User: The target is a bacterial DUF2505 domain-containing protein.

Target sequence: MRLHVDQRFARVTLERFIASYFSEDFNDAAAAVSGLKSRKLVEERVEPDGTRVRRMRMEPSARIPPPIDRVVGKEHVTWDEVQRYDPVGHVLRFHVESRAHERVRMEGVIRFVAAGDGVRRIIDGELTIRAPLGLGAVIERFVVAETDRGYRRMGEFLQRWLDEHAPPAA

Starting nanobody: QVQLVESGGGLVQAGGSLRLSCAASGSFSSFKHIGWYRQAPGKQRDFLAVIFGGGSTFYADSVKGRFTISRDNAKNTAYLQMNSLKVEDTAVYYCAAAYDDSEEPDYWGQGTQVTVSS

The predicted pose of the binder on its target:
């Protein structure tokens, strides 16, 4: 099932947006808004072509709710988001790695575009869930809706973060 | 081999109630998951409700709070209690059963017609 989130941010350059978006300070502060106990950078490297490869580890704040618990289990399950950021094109490609990889596949692309006095962030994702009785599509719809809401809430928080953390004039 | 047979369909007025039954010709307790679906004329088959192994349930938003799935292994039967019926609930209702977590059900019933009149 496809996910699409298109969100505008004001009063920020593309460079400052990207720096804040990847910062540990923002990602630590954003965890609770995203329903996470923690959101941590556990590995990062820069490839020879300048691609930033990042591994972000997510820990949920609560037990996995129905109906998702039928696919991934009821316990807190950490997962990784592996990100490949192209600093020339301002394109981030991601996929999720978890213990549920045989039943759950999540991947997507985030594009960052200068627009007016700010930035436009465009997220295109795809979620595939295999579940009994052909319920994969039903559970996908529920999870996509929750993910969409999470991205939008994180974006609203990011706008406040950018306004509150404006750098001094260079 | 197992056959699933739905019963309890018929004509009912809007706001009324109906209880559908899904009877198995073999050992019902071997089924891990039981589901109910419906198909209105010219539409695809829609998921309604499931009872999973261990007894947890899940419902489509369109029927949540109005429909209740249950199973009685001693009677080799599953049920769909349908309350507050609406004209849009008019469809052929199917039960389905699975032995394991495979995506496709192992058995489908033949269906029972439910018609809700205004």
């Amino acid at each position: 099932m496809r996910l699409h989130v298109d969100q505008r941010f004001a009063r920020v350059t593309l460079e400052r947006f990207i720096a804040s978006y990847f910062s540990e300070d923002f990602n630590d502060a954003a965890a609770a808004v995203s329903g996470l106990k923690s959101r941590k950078l556990v590995e990062e490297r820069v490839e020879p072509d300048g691609t930033r490869v990042r591994r972000m580890r997510m820990e949920p704040s609560a037990r996995i709710p129905p109906p998702i618990d039928r696919v991934v289990g009821k316990e807190h399950v950490t997962w990784d988001e592996v990100q490949r950021y192209d600093p020339v094109g301002h394109v981030l490609r991601f996929h999720v790695e978890s213990r549920a990889h045989e039943r759950v596949r999540m991947e997507g692309v985030i594009r960052f575009v200068a627009a007016g006095d700010g930035v436009r962030r465009i997220i295109d994702g795809e979620l595939t869930i295999r579940a009994p009785l052909g319920l994969g599509a039903v559970i996908e719809r529920f999870v996509v809706a929750e993910t969409d809401r999470g991205y939008r809430r994180m974006g609203e928080f990011l706008q406040r973060w950018l306004d509150e953390h404006a750098p001094p004039a260079a | 081999q197992v056959q699933l047979v739905e019963s309890g369909g018929g004509l009912v007025q809007a706001g009324g109630s109906l209880r559908l039954s899904c009877a198995a010709s073999g050992s019902f307790s071997s089924f891990k998951h039981i589901g109910w679906y419906r198909q209105a004329p010219g539409k695809q088959r829609d998921f309604l409700a499931v009872i999973f192994g261990g007894g947890s349930t899940f419902y489509a938003d369109s029927v949540k709070g109005r429909f209740t799935i249950s199973r009685d292994n001693a009677k080799n039967t599953a049920y769909l209690q349908m309350n507050s019926l609406k004209v849009e609930d008019t469809a052929v209702y199917y039960c389905a059963a699975a032995y394991d977590d495979s995506e496709e059900p192992d058995y489908w019933g033949q269906g029972t017609q439910v018609t809700v009149s205004s």

All structures and outcomes here come from computed predictions of the interface, not from measurements.

With each chain numbered sequentially, how does a candidate with the binder edits Ser56Gly, Ser102Phe and Glu103Val fare?

Model: It ranks far lower than the starting design, which remains the incumbent, the best so far and the base for further edits. In the incumbent's CDR3, Glu103 rests against target Arg130 and forms backbone hydrogen bonds with target Leu133 and Gly134, while both serines only graze the target. Two new hydrophobic side chains may disturb that loop, but the candidate has no reliable pose to confirm it.

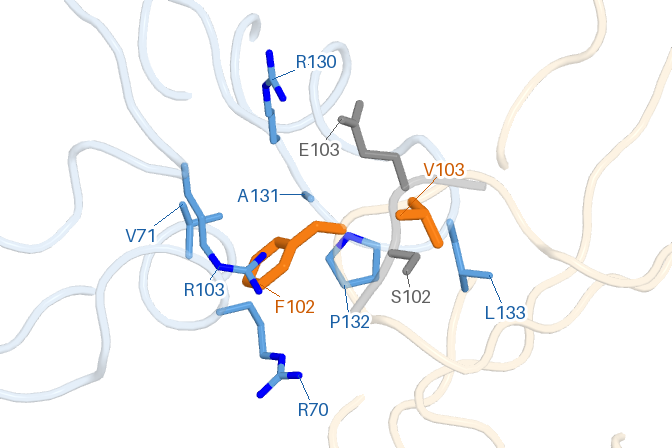
Ser102Phe and Glu103Val are overlaid on the earlier pose near target Arg130 and Leu133, with old side chains gray, new ones orange and target residues blue. Only one of the repeated predictions is pictured each time, with dashes for its possible hydrogen bonds; a bond that most other predictions lack is treated as absent in the text.

User: What about Lys32Glu with His33Asp?

Model: This candidate ranks lower. In CDR1, Lys32 has no stable contact, but His33 lies against target Pro132 and Leu133. A short, charged aspartate may cover that nonpolar pair poorly in this setting, though its placement is uncertain.

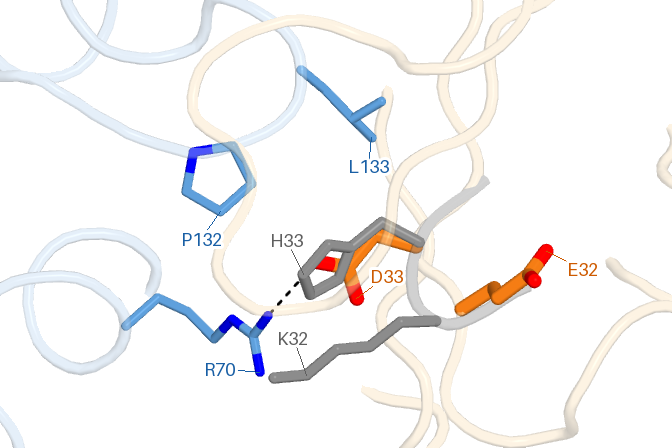
His33Asp and Lys32Glu appear with target Arg70, Pro132 and Leu133.

User: And His33Asp with Glu104Asn?

Model: By the model, it is less likely to bind. Binder Glu104 has no steady partner, so suspicion again falls on removing the histidine ring from target Pro132 and Leu133. However, neither candidate isolates His33Asp or yields a dependable pose.

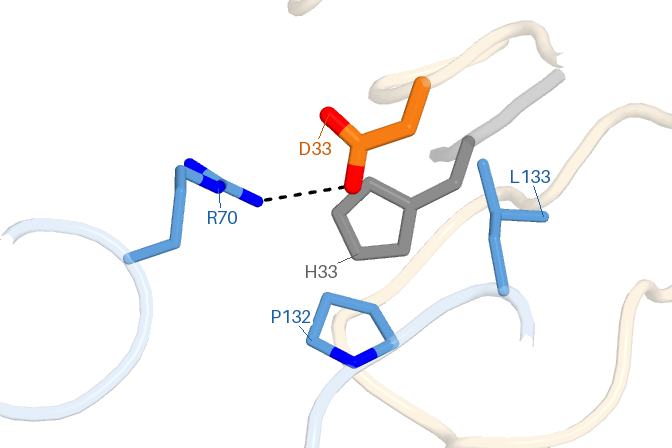
His33Asp is shown beside target Arg70, Pro132 and Leu133.

User: How do Gly53Phe and Phe58Ala fare?

Model: They are predicted to be very damaging. In CDR2, Phe58 makes hydrophobic contact with target Pro67 and Val138, which alanine is probably too short to keep. Binder Gly53 skims target Arg70, and a ring there could crowd the loop. The model cannot place this candidate confidently.

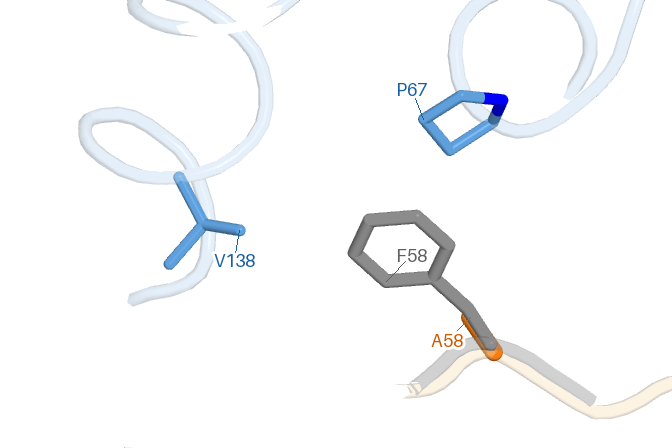
Phe58Ala is overlaid on the earlier pose beside target Pro67 and Val138.

User: What happens with Ile34Pro and Glu103Leu?

Model: The candidate ranks far lower, with no clear binding geometry. Binder Ile34 hardly meets target Leu133, but proline removes a backbone hydrogen-bond donor and could distort the strand. Leucine also takes away the negative charge beside target Arg130, so either edit could be responsible.

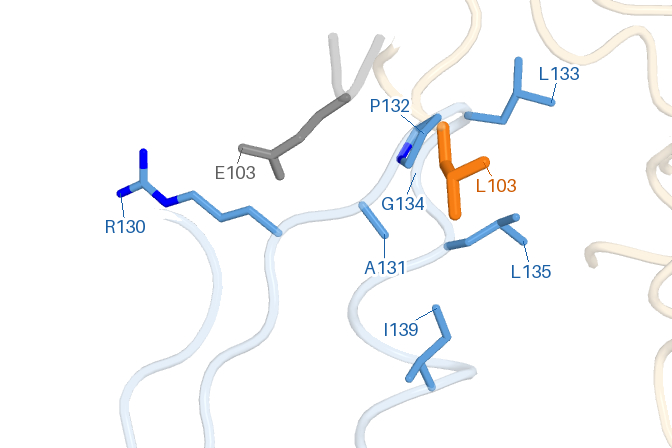
Glu103Leu is laid onto the earlier pose near target Arg130, Leu133 and Gly134.

User: What do Val50Leu and Asp101Thr do?

Model: They make binding much less likely, by the model. Binder Val50 nestles against target Leu133 and Leu135, whereas Asp101 only brushes target Arg103, Ala131 and Pro132. Leucine keeps the hydrophobic character but may be too long for the space. Without a trustworthy pose, the lost charge remains an equally possible cause.

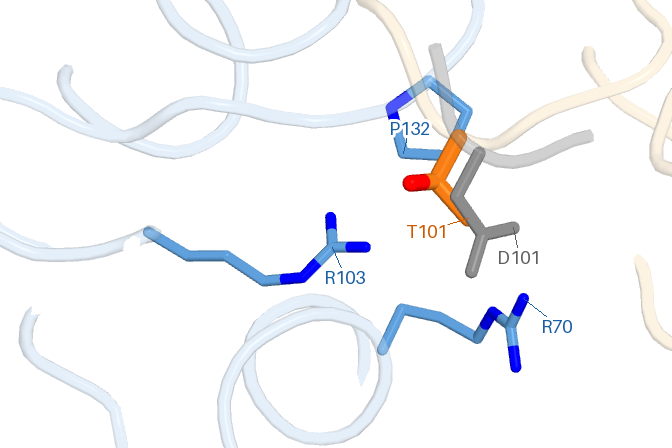
Asp101Thr is overlaid on the earlier pose with target Arg70, Arg103 and Pro132.

User: How about Gly53Leu and Phe58Met?

Model: This pair ranks far lower, and its contacts are unresolved. Flexible methionine may be a poor substitute for a flat ring against target Pro67 and Val138. Yet both candidates that replace binder Phe58 also enlarge Gly53, so the two effects cannot be separated.

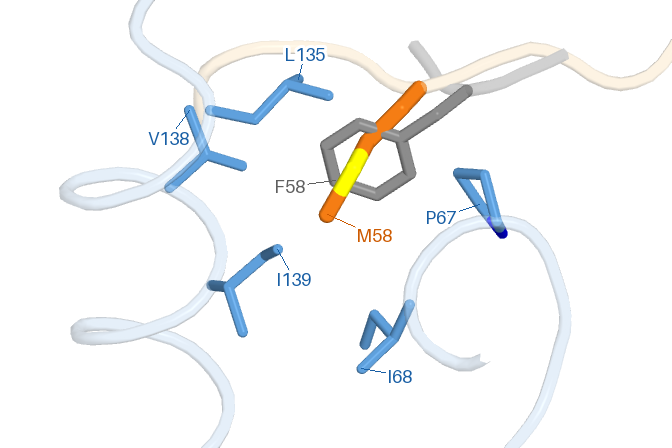
Phe58Met appears with target Pro67, Leu135 and Val138.

User: And Ser102Tyr with Glu103Phe?

Model: The edits are predicted to be strongly damaging. Binder Ser102 lightly touches target Ala131, Pro132 and Leu133, next to the backbone pairing made by binder Glu103. Those hydrogen bonds need no particular side chain, but adjacent aromatic rings might alter the loop shape that allows them. No convincing pose emerges.

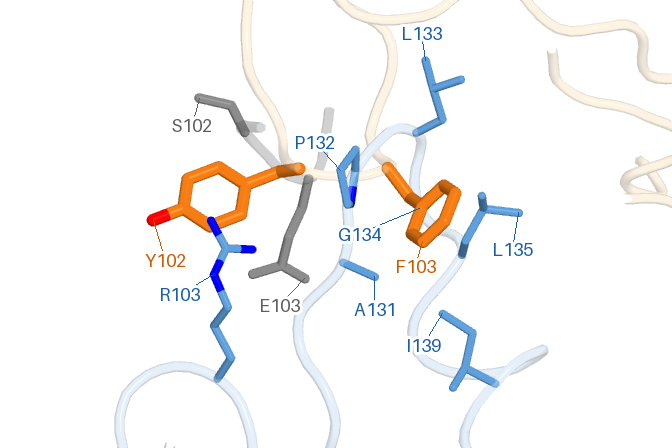
Glu103Phe and Ser102Tyr are laid onto the earlier pose near target Pro132, Leu133 and Gly134.

User: What comes of Ile34Thr, Asp101Ser and Pro105Tyr?

Model: Together they rank far lower. Of the three original binder residues, only Pro105 makes substantial contact, against target Leu133. Tyrosine there adds bulk and frees the backbone, while threonine makes position 34 more polar. Either might unsettle the fit, but the new arrangement is too uncertain to read.

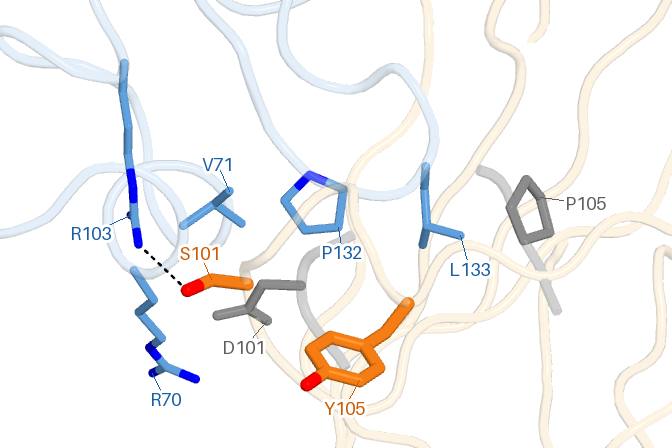
Asp101Ser and Pro105Tyr are shown with target Arg103, Pro132 and Leu133.

User: How does Ser56Arg with Ala98Pro compare?

Model: By the model, it is far less likely to bind, and it has no well-defined pose. Binder Ser56 sits at the edge of target Arg70, where another arginine could be repelled. Binder Ala98 contacts target Leu133, and proline could bend the base of CDR3 away from it.

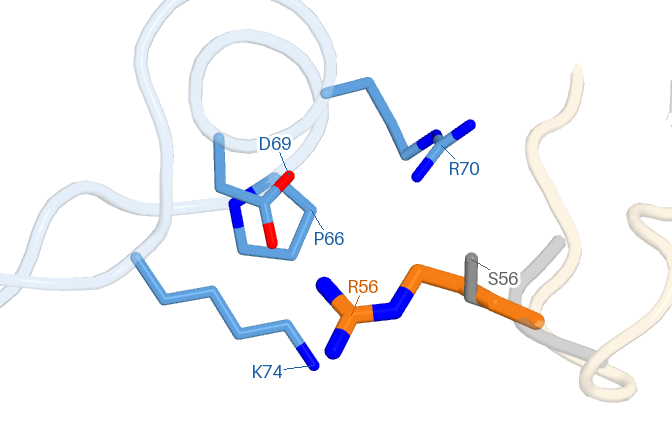
Ser56Arg is overlaid on the earlier pose near target Asp69, Arg70 and Lys74.

User: What about His33Glu and Ile34Met?

Model: The candidate ranks far below the incumbent, still the starting design. An acid again replaces the ring lying on target Pro132 and Leu133, while methionine replaces a branched residue that scarcely reaches that leucine. Lost packing is plausible, although the model offers no firm placement.

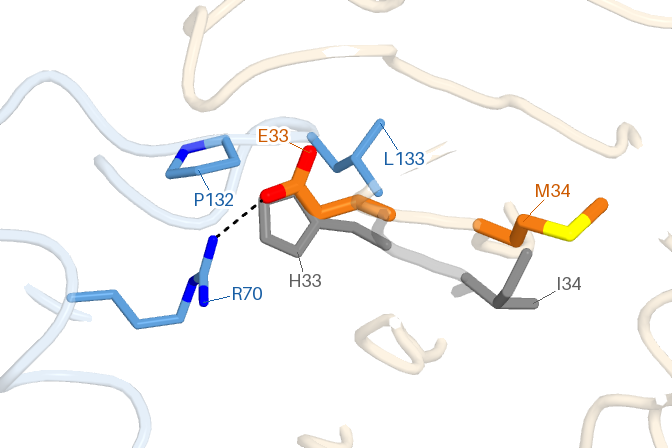
His33Glu and Ile34Met appear beside target Arg70, Pro132 and Leu133.

User: And His33Asp, Ile34Val and Pro105Ala?

Model: This candidate ranks far higher and becomes the incumbent, carrying all three edits forward. Where His33 lay on target Pro132 and Leu133, Asp33 forms a salt bridge with target Arg70. Val34 and Ala105 have no steady contacts, but binder Ala96 now meets target Leu133, and binder Ala98 and Asp106 meet target Pro132. In exchange, binder Phe52 leaves target Leu135, and binder Glu103 loses its contact with target Arg130 and its backbone bond to target Leu133.

Since His33Asp also occurs in two candidates that rank lower, its value seems to depend on its companions. The smaller residues at 34 and 105 may let CDR3 cover the nonpolar loop while the aspartate reaches the arginine, but no single edit can take the credit.

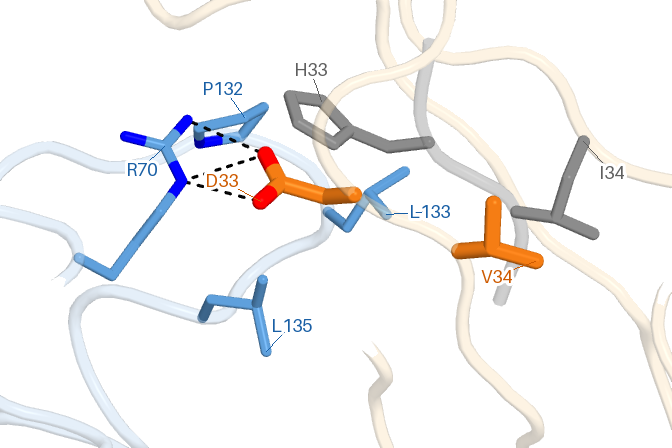
His33Asp and Ile34Val are shown with target Arg70, Pro132, Leu133 and Leu135.

User: From there, what do Gly54Glu, Ser56His and Asp106Met do?

Model: They are predicted to be severely damaging. Binder Asp106 lies against target Pro132 and Leu133 and hydrogen-bonds to that leucine's backbone, a bond methionine is ill-suited to replace. Binder Gly54 only grazes target Lys74, and Ser56 target Pro66 and Asp69. The lost bond is a reasonable suspect, with no reliable pose to check.

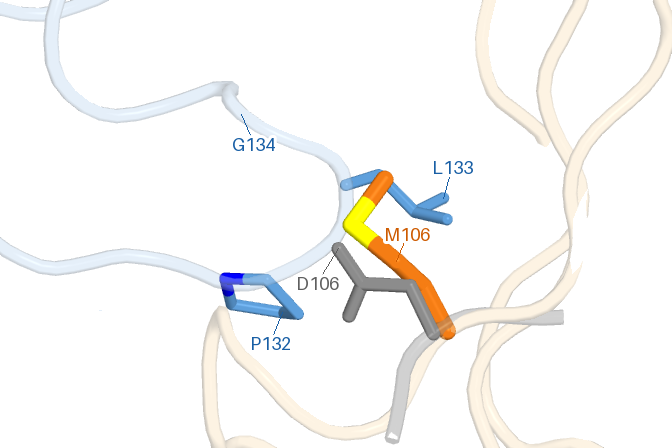
Asp106Met appears with target Pro132, Leu133 and Gly134.

User: How do Ala97Trp and Asp106Trp fare?

Model: They rank lower. Trp97, like the alanine, hardly touches target Leu133. Trp106 still contacts that leucine but gives up the hydrogen bond to its backbone and the packing against target Pro132. Binder Ala96 and Trp108 also lose hold of the leucine, although binder Glu103 regains target Arg130. The added bulk seems to displace a closer fit.

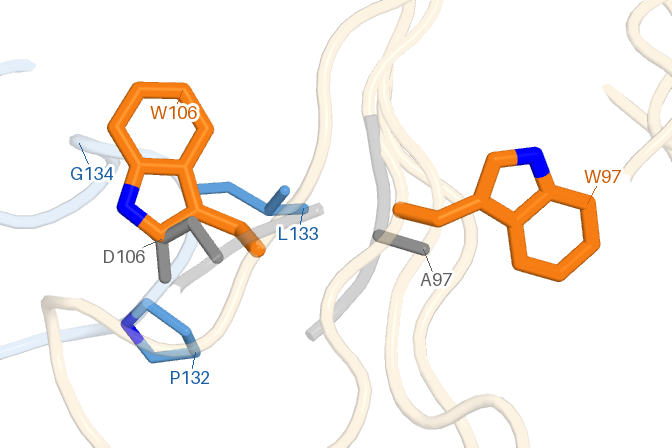
Asp106Trp and Ala97Trp are drawn beside target Pro132, Leu133 and Gly134.

User: What about Phe52Leu, Ser56Thr and Thr57Ser?

Model: By the model, this candidate is less likely to bind. Binder Phe52 spans target Pro67 and Arg70, whereas leucine keeps only the arginine, and positions 56 and 57 lose their faint contacts. The pose shifts: binder Asp33, Tyr37 and Val50 gain packing against target Leu133, but Asp33 stops packing against target Arg70, and binder Phe58 leaves target Val138 and Phe142. The ring at 52 may help seat CDR2 against the target's helices.

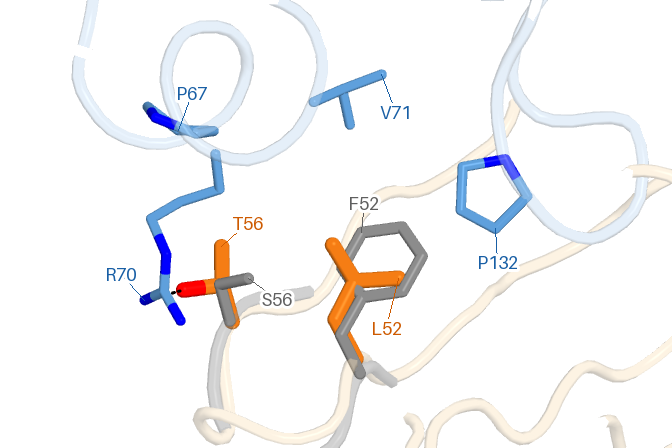
Phe52Leu and Ser56Thr appear near target Pro67 and Arg70, with the old binder laid onto the new pose.

User: And Lys32Glu with Glu103Asp?

Model: The pair is predicted to be advantageous, and both edits join the incumbent. Lys32 had no stable contact, but Glu32 lies against target Arg70, and binder Asp100 gains a salt bridge to the same arginine. Binder position 103 has no steady contact before or after, and Asp106 loses its packing on target Pro132.

Reversing a positive charge near the arginine plausibly helps, though the edits are not separated. Lys32Glu with His33Asp ranks lower on the starting design, so any benefit probably depends on the rearranged interface.

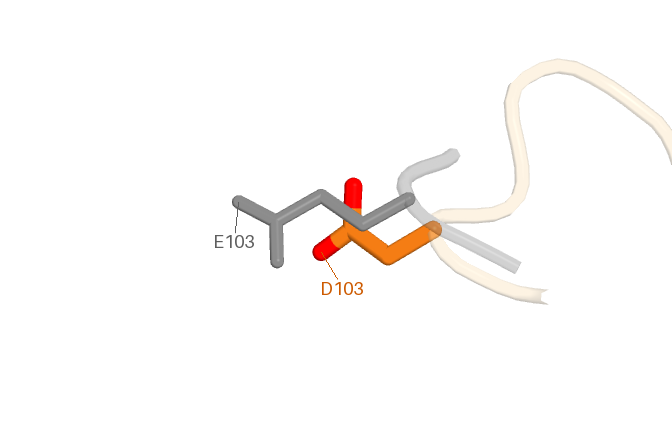
Glu103Asp is shown with no target residue close enough to draw.

User: What happens with Ser56Val, Ala97Pro and Ala98Ile?

Model: The candidate ranks far lower, so the incumbent stands. Binder Ser56 now hydrogen-bonds to target Asp69, which valine's side chain cannot do. Binder Ala98 fits against target Pro132 and Leu133, where isoleucine may be too large, and proline could strain the backbone at the barely contacting position 97. These remain inferences, as the model finds no dependable pose.

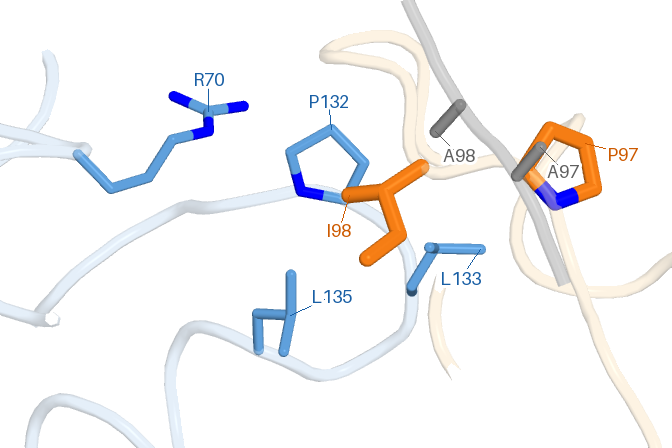
Ala98Ile and Ala97Pro are overlaid on the earlier pose near target Pro132 and Leu133.

User: Which design ranks highest overall, and what does this target want?

Model: The incumbent carrying Lys32Glu, His33Asp, Ile34Val, Glu103Asp and Pro105Ala is best. It ranks far higher than the start, with a moderately confident predicted interface.

Final sequence: QVQLVESGGGLVQAGGSLRLSCAASGSFSSFEDVGWYRQAPGKQRDFLAVIFGGGSTFYADSVKGRFTISRDNAKNTAYLQMNSLKVEDTAVYYCAAAYDDSDEADYWGQGTQVTVSS

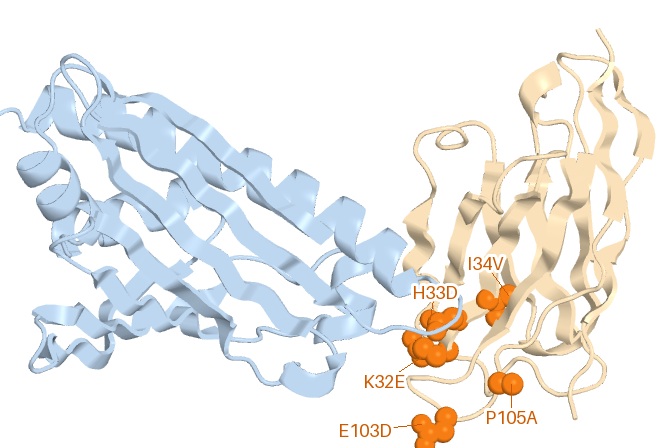
The whole final complex shows the target in pale blue and the binder in pale orange, with side chains that differ from the start as orange spheres.

The predictions favor acidic binder residues around target Arg70: Asp33 and Asp100 form salt bridges, with Glu32 alongside. The acids at 32 and 33 appear in higher-ranking candidates only with Val34 and Ala105. Binder Asp101 adds a salt bridge to target Arg103, and Ser56 a hydrogen bond to target Asp69.

They also favor a close fit around target Leu133, using small alanines at binder positions 96 and 98, the Trp108 ring, and hydrogen bonds from Tyr37 and Asp106 to the leucine's backbone. Hydrophobic binder residues Phe47, Val50, Phe52 and Phe58 cover the helical surface formed by target Pro67, Leu135, Val138 and Phe142.

They disfavor removing the rings at binder positions 52 and 58, enlarging Gly53, replacing Asp106 with a hydrophobic residue, adding bulky hydrophobic groups to CDR3, and placing proline at 34, 97 or 98. Because every candidate combines edits, these preferences are firmer for the combinations than for any one position.